Editing a nanobody against a UbiC transcription regulator-associated domain

The target was a UbiC transcription regulator-associated domain-containing protein from Actinomycetes.

Target sequence: MVFIERLRYLGDLPLSLDLTYLVPDIGTEVLGHALESEDVFPLIEQVSGQPLGSASLALEAIPADPHTAATLQLPDGAALLMLERLTSLDDGRPVDLEYIRMRGDRITMRGSLTRSST

Starting nanobody, numbered sequentially along the chain: QVQLVESGGGVVQTGDSLMLSCTVSGHIFSRSSVGWFRQTPRKQREFVAAISAAGRIAIYGNSVKGRFTVSRDNAKNMVYLRMNSLKPEDTAVYFCAVKEGGLLRGLIGGKADYWGQGTQVTVSS

Predicted starting complex, target first:
């Protein structure tokens, strides 16, 4: 696998430290692109020649390890919102596993639910 | 003139941590990706880690993922390799290398523009 660590910013604020694991055939080609300025999903579609299909998600609250804390300019053990995402091509082939570690002090997830009529 | 100087090598025990530094003199540092490689006497040079010019992208070799981290301080013209949970298999001469132009694939393939002279790391069991 190809292992990519990406530091993402919101303005000047370090927002998330993303660990991306790509299958070797796709990952090798993705490294030929300007990863600081290009999003991973479009690059996967470009280098594979196939659209993405689906992703499965898991969301966890975790404490920051020392590397993640230092990189995000947070105290050791600060709360992170960690999104695990496994993304497949449209043929069902899993190609991308990501651990997106977002600072817990700056992220809000919102949703709404509607009760179904019977 | 571009010079790369590694420091921080030494003899440590299995399980120890060590931090290597690479000082990059010259005007190219802020525009360059920097990589760490290692060489043992009997094997080809192995890619260890690389970091993009702005420091926002890091790539790790399979043998060091989860144990090593790379970082840079552009104000000081320095790149660091933090090595945790060291094993005897990590014993090698460690080199930093620079690729102007920012793309990581060429650097990972060993097509660096400039190389340091290396620093020895020895991990005893």
């Amino acid at each position: 696998m190809v292992f990519i660590e990406r530091l993402r910013y919101l303005g000047d604020l370090p927002l998330s430290l993303d660990l991306t694991y790509l299958v070797p055939d796709i990952g090798t080609e993705v490294l030929g692109h300007a990863l600081e300025s290009e999003d991973v999903f479009p690059l996967i579609e470009q280098v594979s020649g196939q659209p993405l299909g689906s992703a499965s998600l898991a969301l966890e609250a975790i404490p920051a390890d020392p590397h993640t804390a230092a990189t995000l300019q947070l105290p050791d053990g600060a709360a992170l919102l960690m999104l695990e995402r496994l993304t497949s091509l449209d043929d069902g082939r899993p190609v991308d596993l990501e651990y997106i570690r977002m600072r817990g002090d700056r992220i809000t997830m919102r949703g709404s639910l509607t009760r179904s009529s019977t | 003139q571009v010079q790369l100087v590694e420091s921080g090598g030494g003899v440590v025990q299995t399980g120890d941590s060590l931090m290597l530094s690479c000082t990059v003199s010259g005007h190219i540092f802020s525009r360059s990706s920097v990589g760490w490689f290692r060489q043992t006497p009997r094997k080809q040079r192995e890619f260890v880690a690389a970091i993009s010019a702005a420091g926002r992208i890091a790539i790790y070799g399979n043998s060091v993922k989860g144990r090593f981290t790379v970082s840079r301080d552009n104000a000081k013209n320095m790149v660091y390799l933090r090595m945790n949970s060291l094993k005897p298999e990590d014993t090698a001469v460690y080199f930093c290398a620079v690729k102007e132009g920012g793309l990581l694939r060429g650097l990972i393939g060993g097509k660096a523009d400039y190389w340091g002279q290396g620093t020895q790391v020895t991990v005893s069991s």

All structures and effects on binding were computed rather than measured.

The first mutant was S52Y+A58K, in the binder's CDR2. Ser52 had hydrogen-bonded to target Glu36, and Ala58 had paired backbones with target Glu5. The calculation strongly disfavored the pair, so the starting design remained the parent. No reliable complex emerged; tyrosine may have crowded Glu36, but neither edit was tested alone.

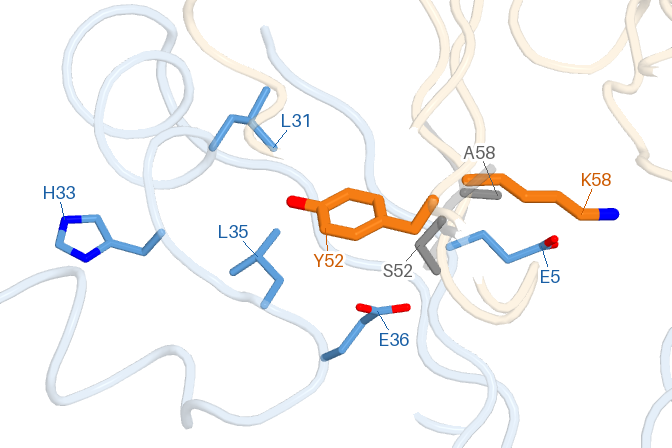
S52Y+A58K is shown near target Glu5 and Glu36, with old side chains gray, new ones orange and target residues blue. These views use one predicted model apiece and draw its polar contacts as dashes; only those that persist from model to model count as bonds in the text.

I59M changed a CDR2 isoleucine that rested against target Ile4 and Leu31. Predicted binding was essentially unchanged, and the parent stayed. Methionine reached the same residues, so one hydrophobic side chain apparently stood in for another.

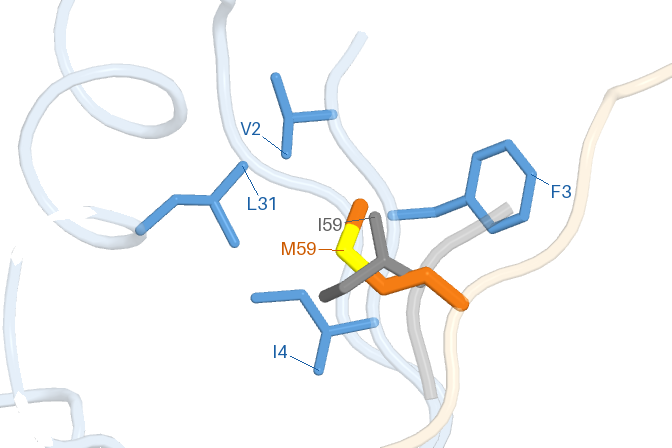
I59M is shown with target Phe3, Ile4 and Leu31.

G55D put aspartate at a CDR2 glycine that only grazed target Glu36. It was predicted to weaken binding and was dropped. The binder's placement became uncertain, perhaps because the loop needed glycine's flexibility or the new acid repelled Glu36.

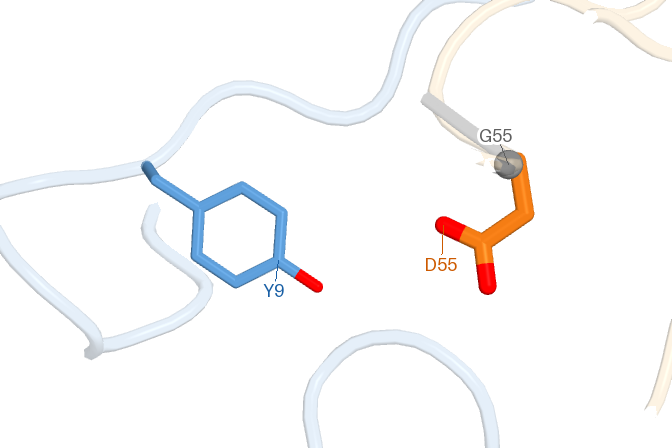
G55D appears beside target Tyr9.

S52T added a methyl group to the serine bonded to target Glu36. The calculation was indifferent, and serine stayed. Threonine kept that hydrogen bond, suggesting that either small hydroxyl side chain could serve the carboxylate.

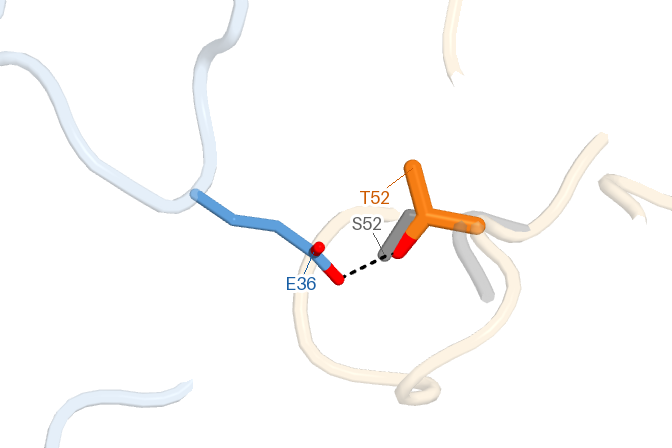
S52T is drawn with target Glu36.

I57F+A58G altered both Ile57, which nestled against target Arg6, Leu35 and Glu36, and Ala58, the backbone partner of target Glu5. This mutant was disfavored and set aside. Its contacts could not be assigned with confidence. The ring may have fitted poorly, or glycine may have loosened the paired strand.

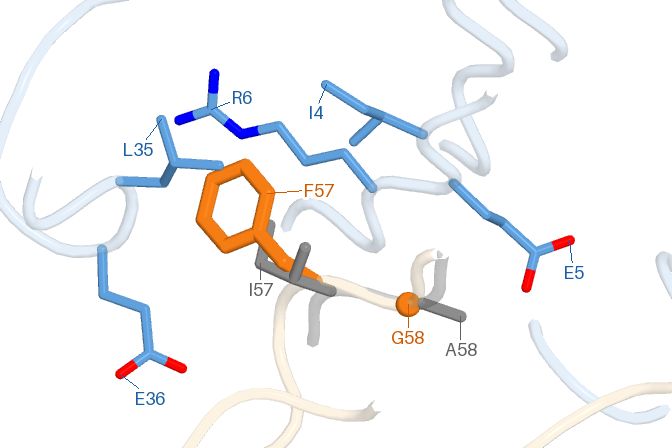
I57F+A58G is shown among target Glu5, Arg6, Leu35 and Glu36.

In CDR3 came L104S+R105H. Leu104 had merely brushed target Leu31, whereas Arg105 had formed a salt bridge with target Glu29, bonded to the Leu31 backbone and lain against Leu31 and Gly32. Weaker binding was predicted, and the parent stood. With no dependable structure, losing arginine's reach and charge was a plausible but untested cause.

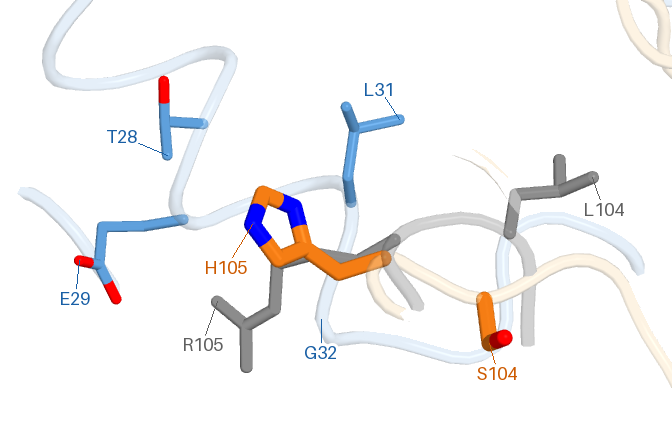
L104S+R105H appears with target Glu29, Leu31 and Gly32.

A58M+I108V edited both loops. Ala58 had held target Glu5 through the backbone alone, and Ile108 had touched target Leu31. The calculation favored this mutant, which became the parent. Met58 kept the backbone bond and also lay against Glu5, Val108 still met Leu31, and binder Leu103 shifted from target Ala34 toward Gly32. Methionine's added packing may have helped, though the credit could not be divided.

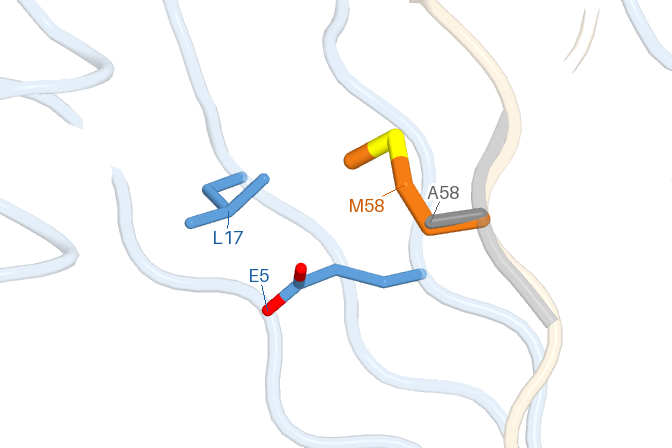
A58M is shown with target Glu5 and Leu17.

I59F placed a ring where isoleucine had met target Ile4 and Leu31. The edit was predicted to weaken binding and was not kept. Phe59 contacted target Val2, Phe3 and Leu31 but left Ile4, while binder Val108 lost Leu31. The ring was probably too bulky for this patch.

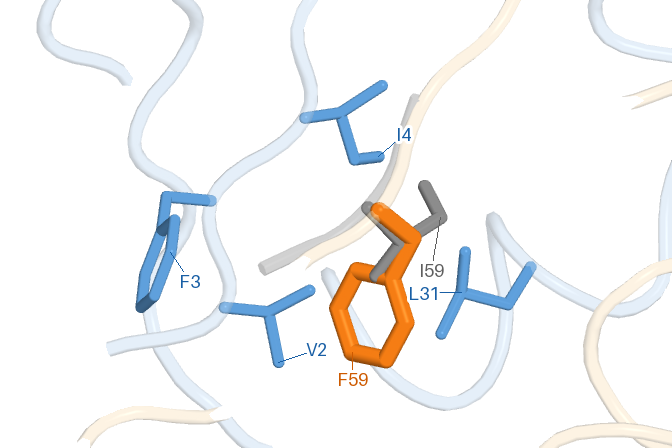
I59F is drawn among target Val2, Phe3, Ile4 and Leu31.

I57D replaced the isoleucine lying against target Arg6, Leu35 and Glu36. It was heavily disfavored by the calculation and discarded. No trustworthy arrangement was found, but aspartate would have removed hydrophobic surface and brought a negative charge near Glu36, costs that nearby Arg6 apparently could not offset.

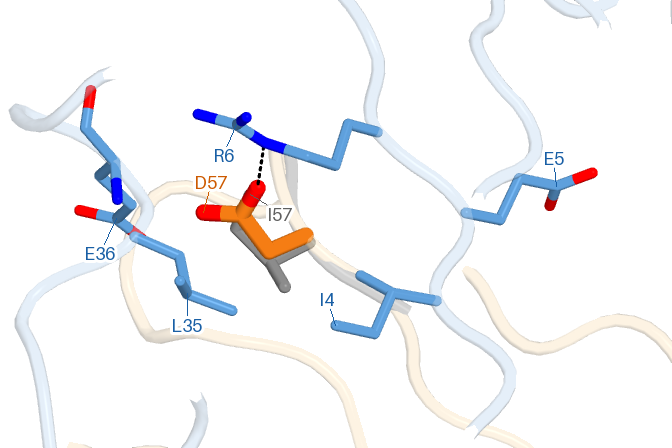
I57D appears with target Arg6, Leu35 and Glu36.

L103I moved the branch point of a CDR3 leucine that touched target Gly32 and His33. This was predicted to strengthen binding and was carried forward. Ile103 held both contacts and added target Ala34, so its shape seemed to follow this stretch better, although contacts elsewhere shifted too.

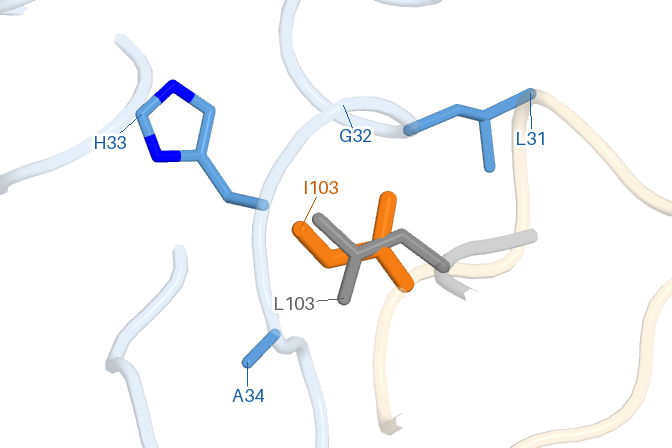
L103I is shown along target Gly32, His33 and Ala34.

I103M then exchanged that isoleucine, spanning target Gly32 to Ala34, for an unbranched chain. The calculation disfavored it, and Ile103 stayed. Methionine retained only His33, supporting the idea that a compact, branched side chain covered this surface better.

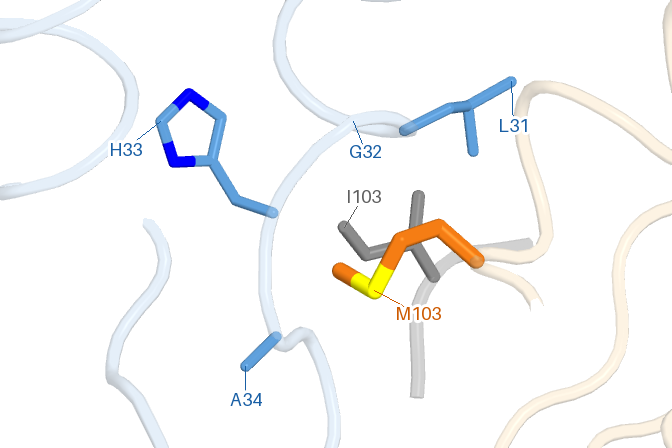
I103M is drawn beside target Gly32, His33 and Ala34.

S52T+R56G changed the serine bonded to target Glu36 along with Arg56, which leaned on target Tyr9 and paired backbones with target Leu7. Binding was predicted to weaken, so neither edit was kept. Both hydrogen bonds survived, but the Tyr9 contact vanished. Since S52T alone had been neutral in an earlier parent, removing arginine from the aromatic ring was the likelier cause.

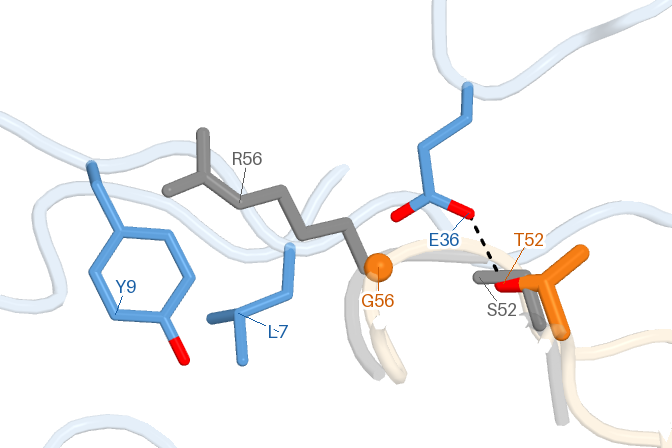
S52T+R56G appears with target Leu7, Tyr9 and Glu36.

I59V shortened the isoleucine that contacted target Ile4 and Leu31. Favored by the calculation, it became the new parent. Valine itself only skimmed the target, yet binder Tyr60 regained its backbone bond to target Phe3, binder Asn62 returned to Phe3, and binder Val108 to Leu31. A smaller side chain may have let its neighbors settle closer.

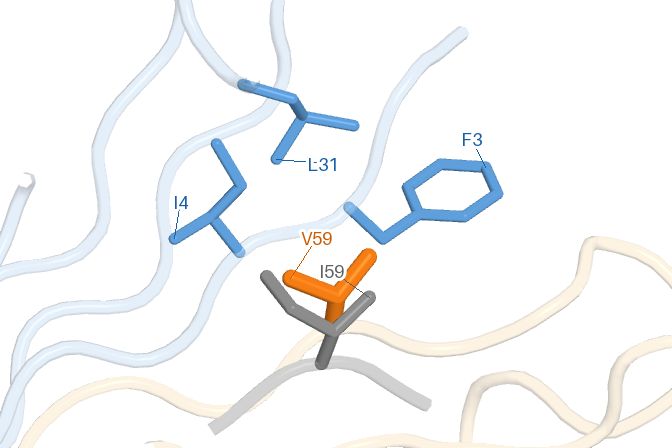
I59V is shown with target Phe3, Ile4 and Leu31.

R105K swapped the arginine that bridged to target Glu29 and touched Leu31 and Gly32. The prediction hardly moved, and arginine remained. Lysine preserved the salt bridge and backbone bond and also reached target Thr28, suggesting that either long, positive side chain would do.

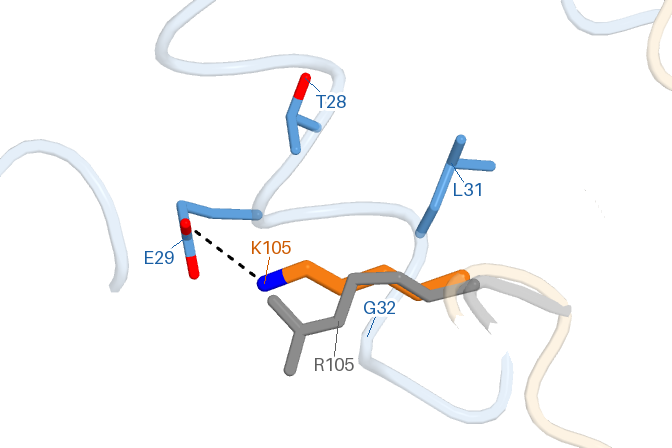
R105K is drawn with target Thr28, Glu29, Leu31 and Gly32.

V59M lengthened the valine that sat lightly by target Phe3, Ile4 and Leu31. It was predicted to weaken binding, and valine was retained. Methionine pressed against Leu31, but binder Tyr60 lost its hold on target Phe3 and Glu5, and binder Val108 lost Leu31. Methionine had earlier matched isoleucine, so both may simply have been larger than ideal.

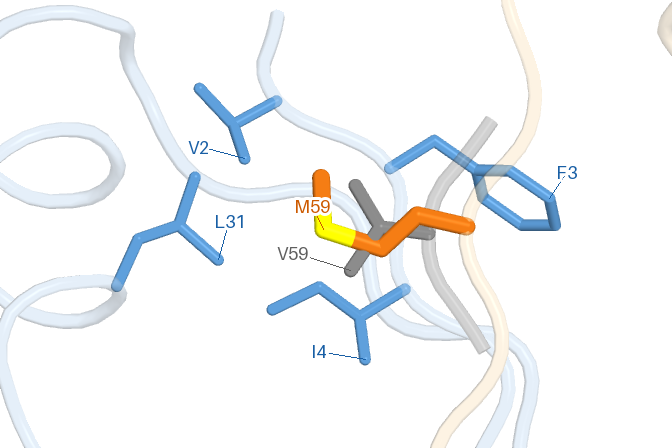
V59M appears among target Val2, Phe3, Ile4 and Leu31.

A53T+V108L changed a CDR2 alanine that scarcely reached target Glu36 and the valine resting on target Leu31. The calculation showed no clear preference, leaving the parent in place. Thr53 gained a hydrogen bond to Glu36, while Leu108 eased away from Leu31 and binder Tyr60 lost its bond to target Phe3. Gains and losses may have canceled.

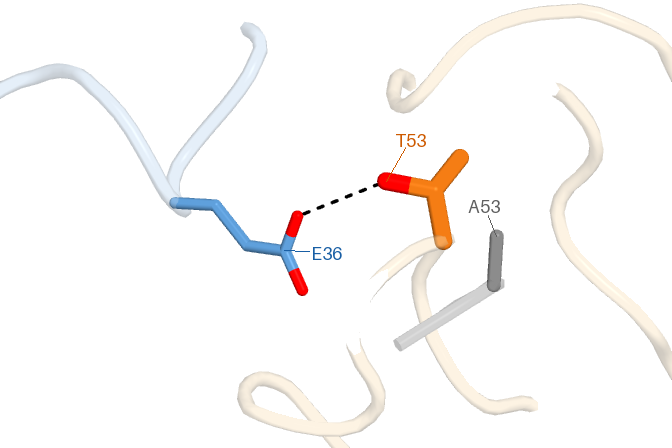
A53T is shown beside target Glu36.

The best design overall carried A58M+I59V+L103I+I108V. It was strongly favored over the start by the calculation, with moderate confidence in the modelled interface.

Final sequence: QVQLVESGGGVVQTGDSLMLSCTVSGHIFSRSSVGWFRQTPRKQREFVAAISAAGRIMVYGNSVKGRFTVSRDNAKNMVYLRMNSLKPEDTAVYFCAVKEGGILRGLVGGKADYWGQGTQVTVSS

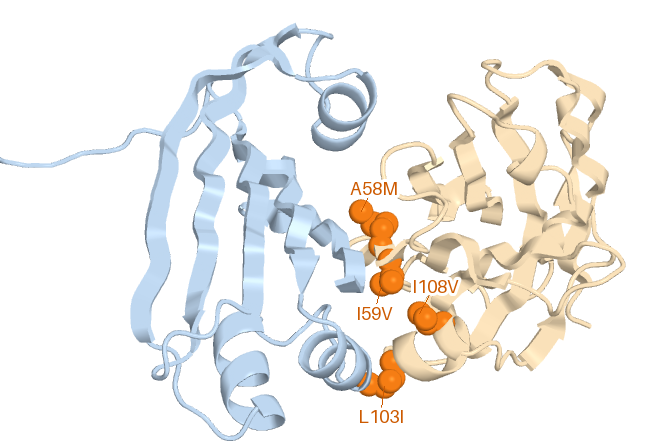
The whole final complex is shown with the target pale blue, the binder pale orange and side chains differing from the start as orange spheres.

What, then, did this target want? The predictions favored a binder whose backbone at positions 56, 58 and 60 paired with target Leu7, Glu5 and Phe3, with framework residues also meeting target Phe3, Tyr21 and His67. Around that strand they favored a small hydroxyl at 52 for target Glu36, arginine at 56 against target Tyr9, isoleucine at 57 against target Arg6 and Leu35, and a small valine at 59. In CDR3, they favored isoleucine at 103 along target Gly32 to Ala34, and arginine or lysine at 105 for target Glu29. The binder's Met58 and Val108 were favored as a pair.

The changes to avoid, by the same predictions, were aspartate at binder positions 55 or 57, bulk at 59 and methionine at 103. On the less direct evidence of paired edits, so were rings at 52 or 57, glycine at 56 or 58, and loss of the positive charge at 105.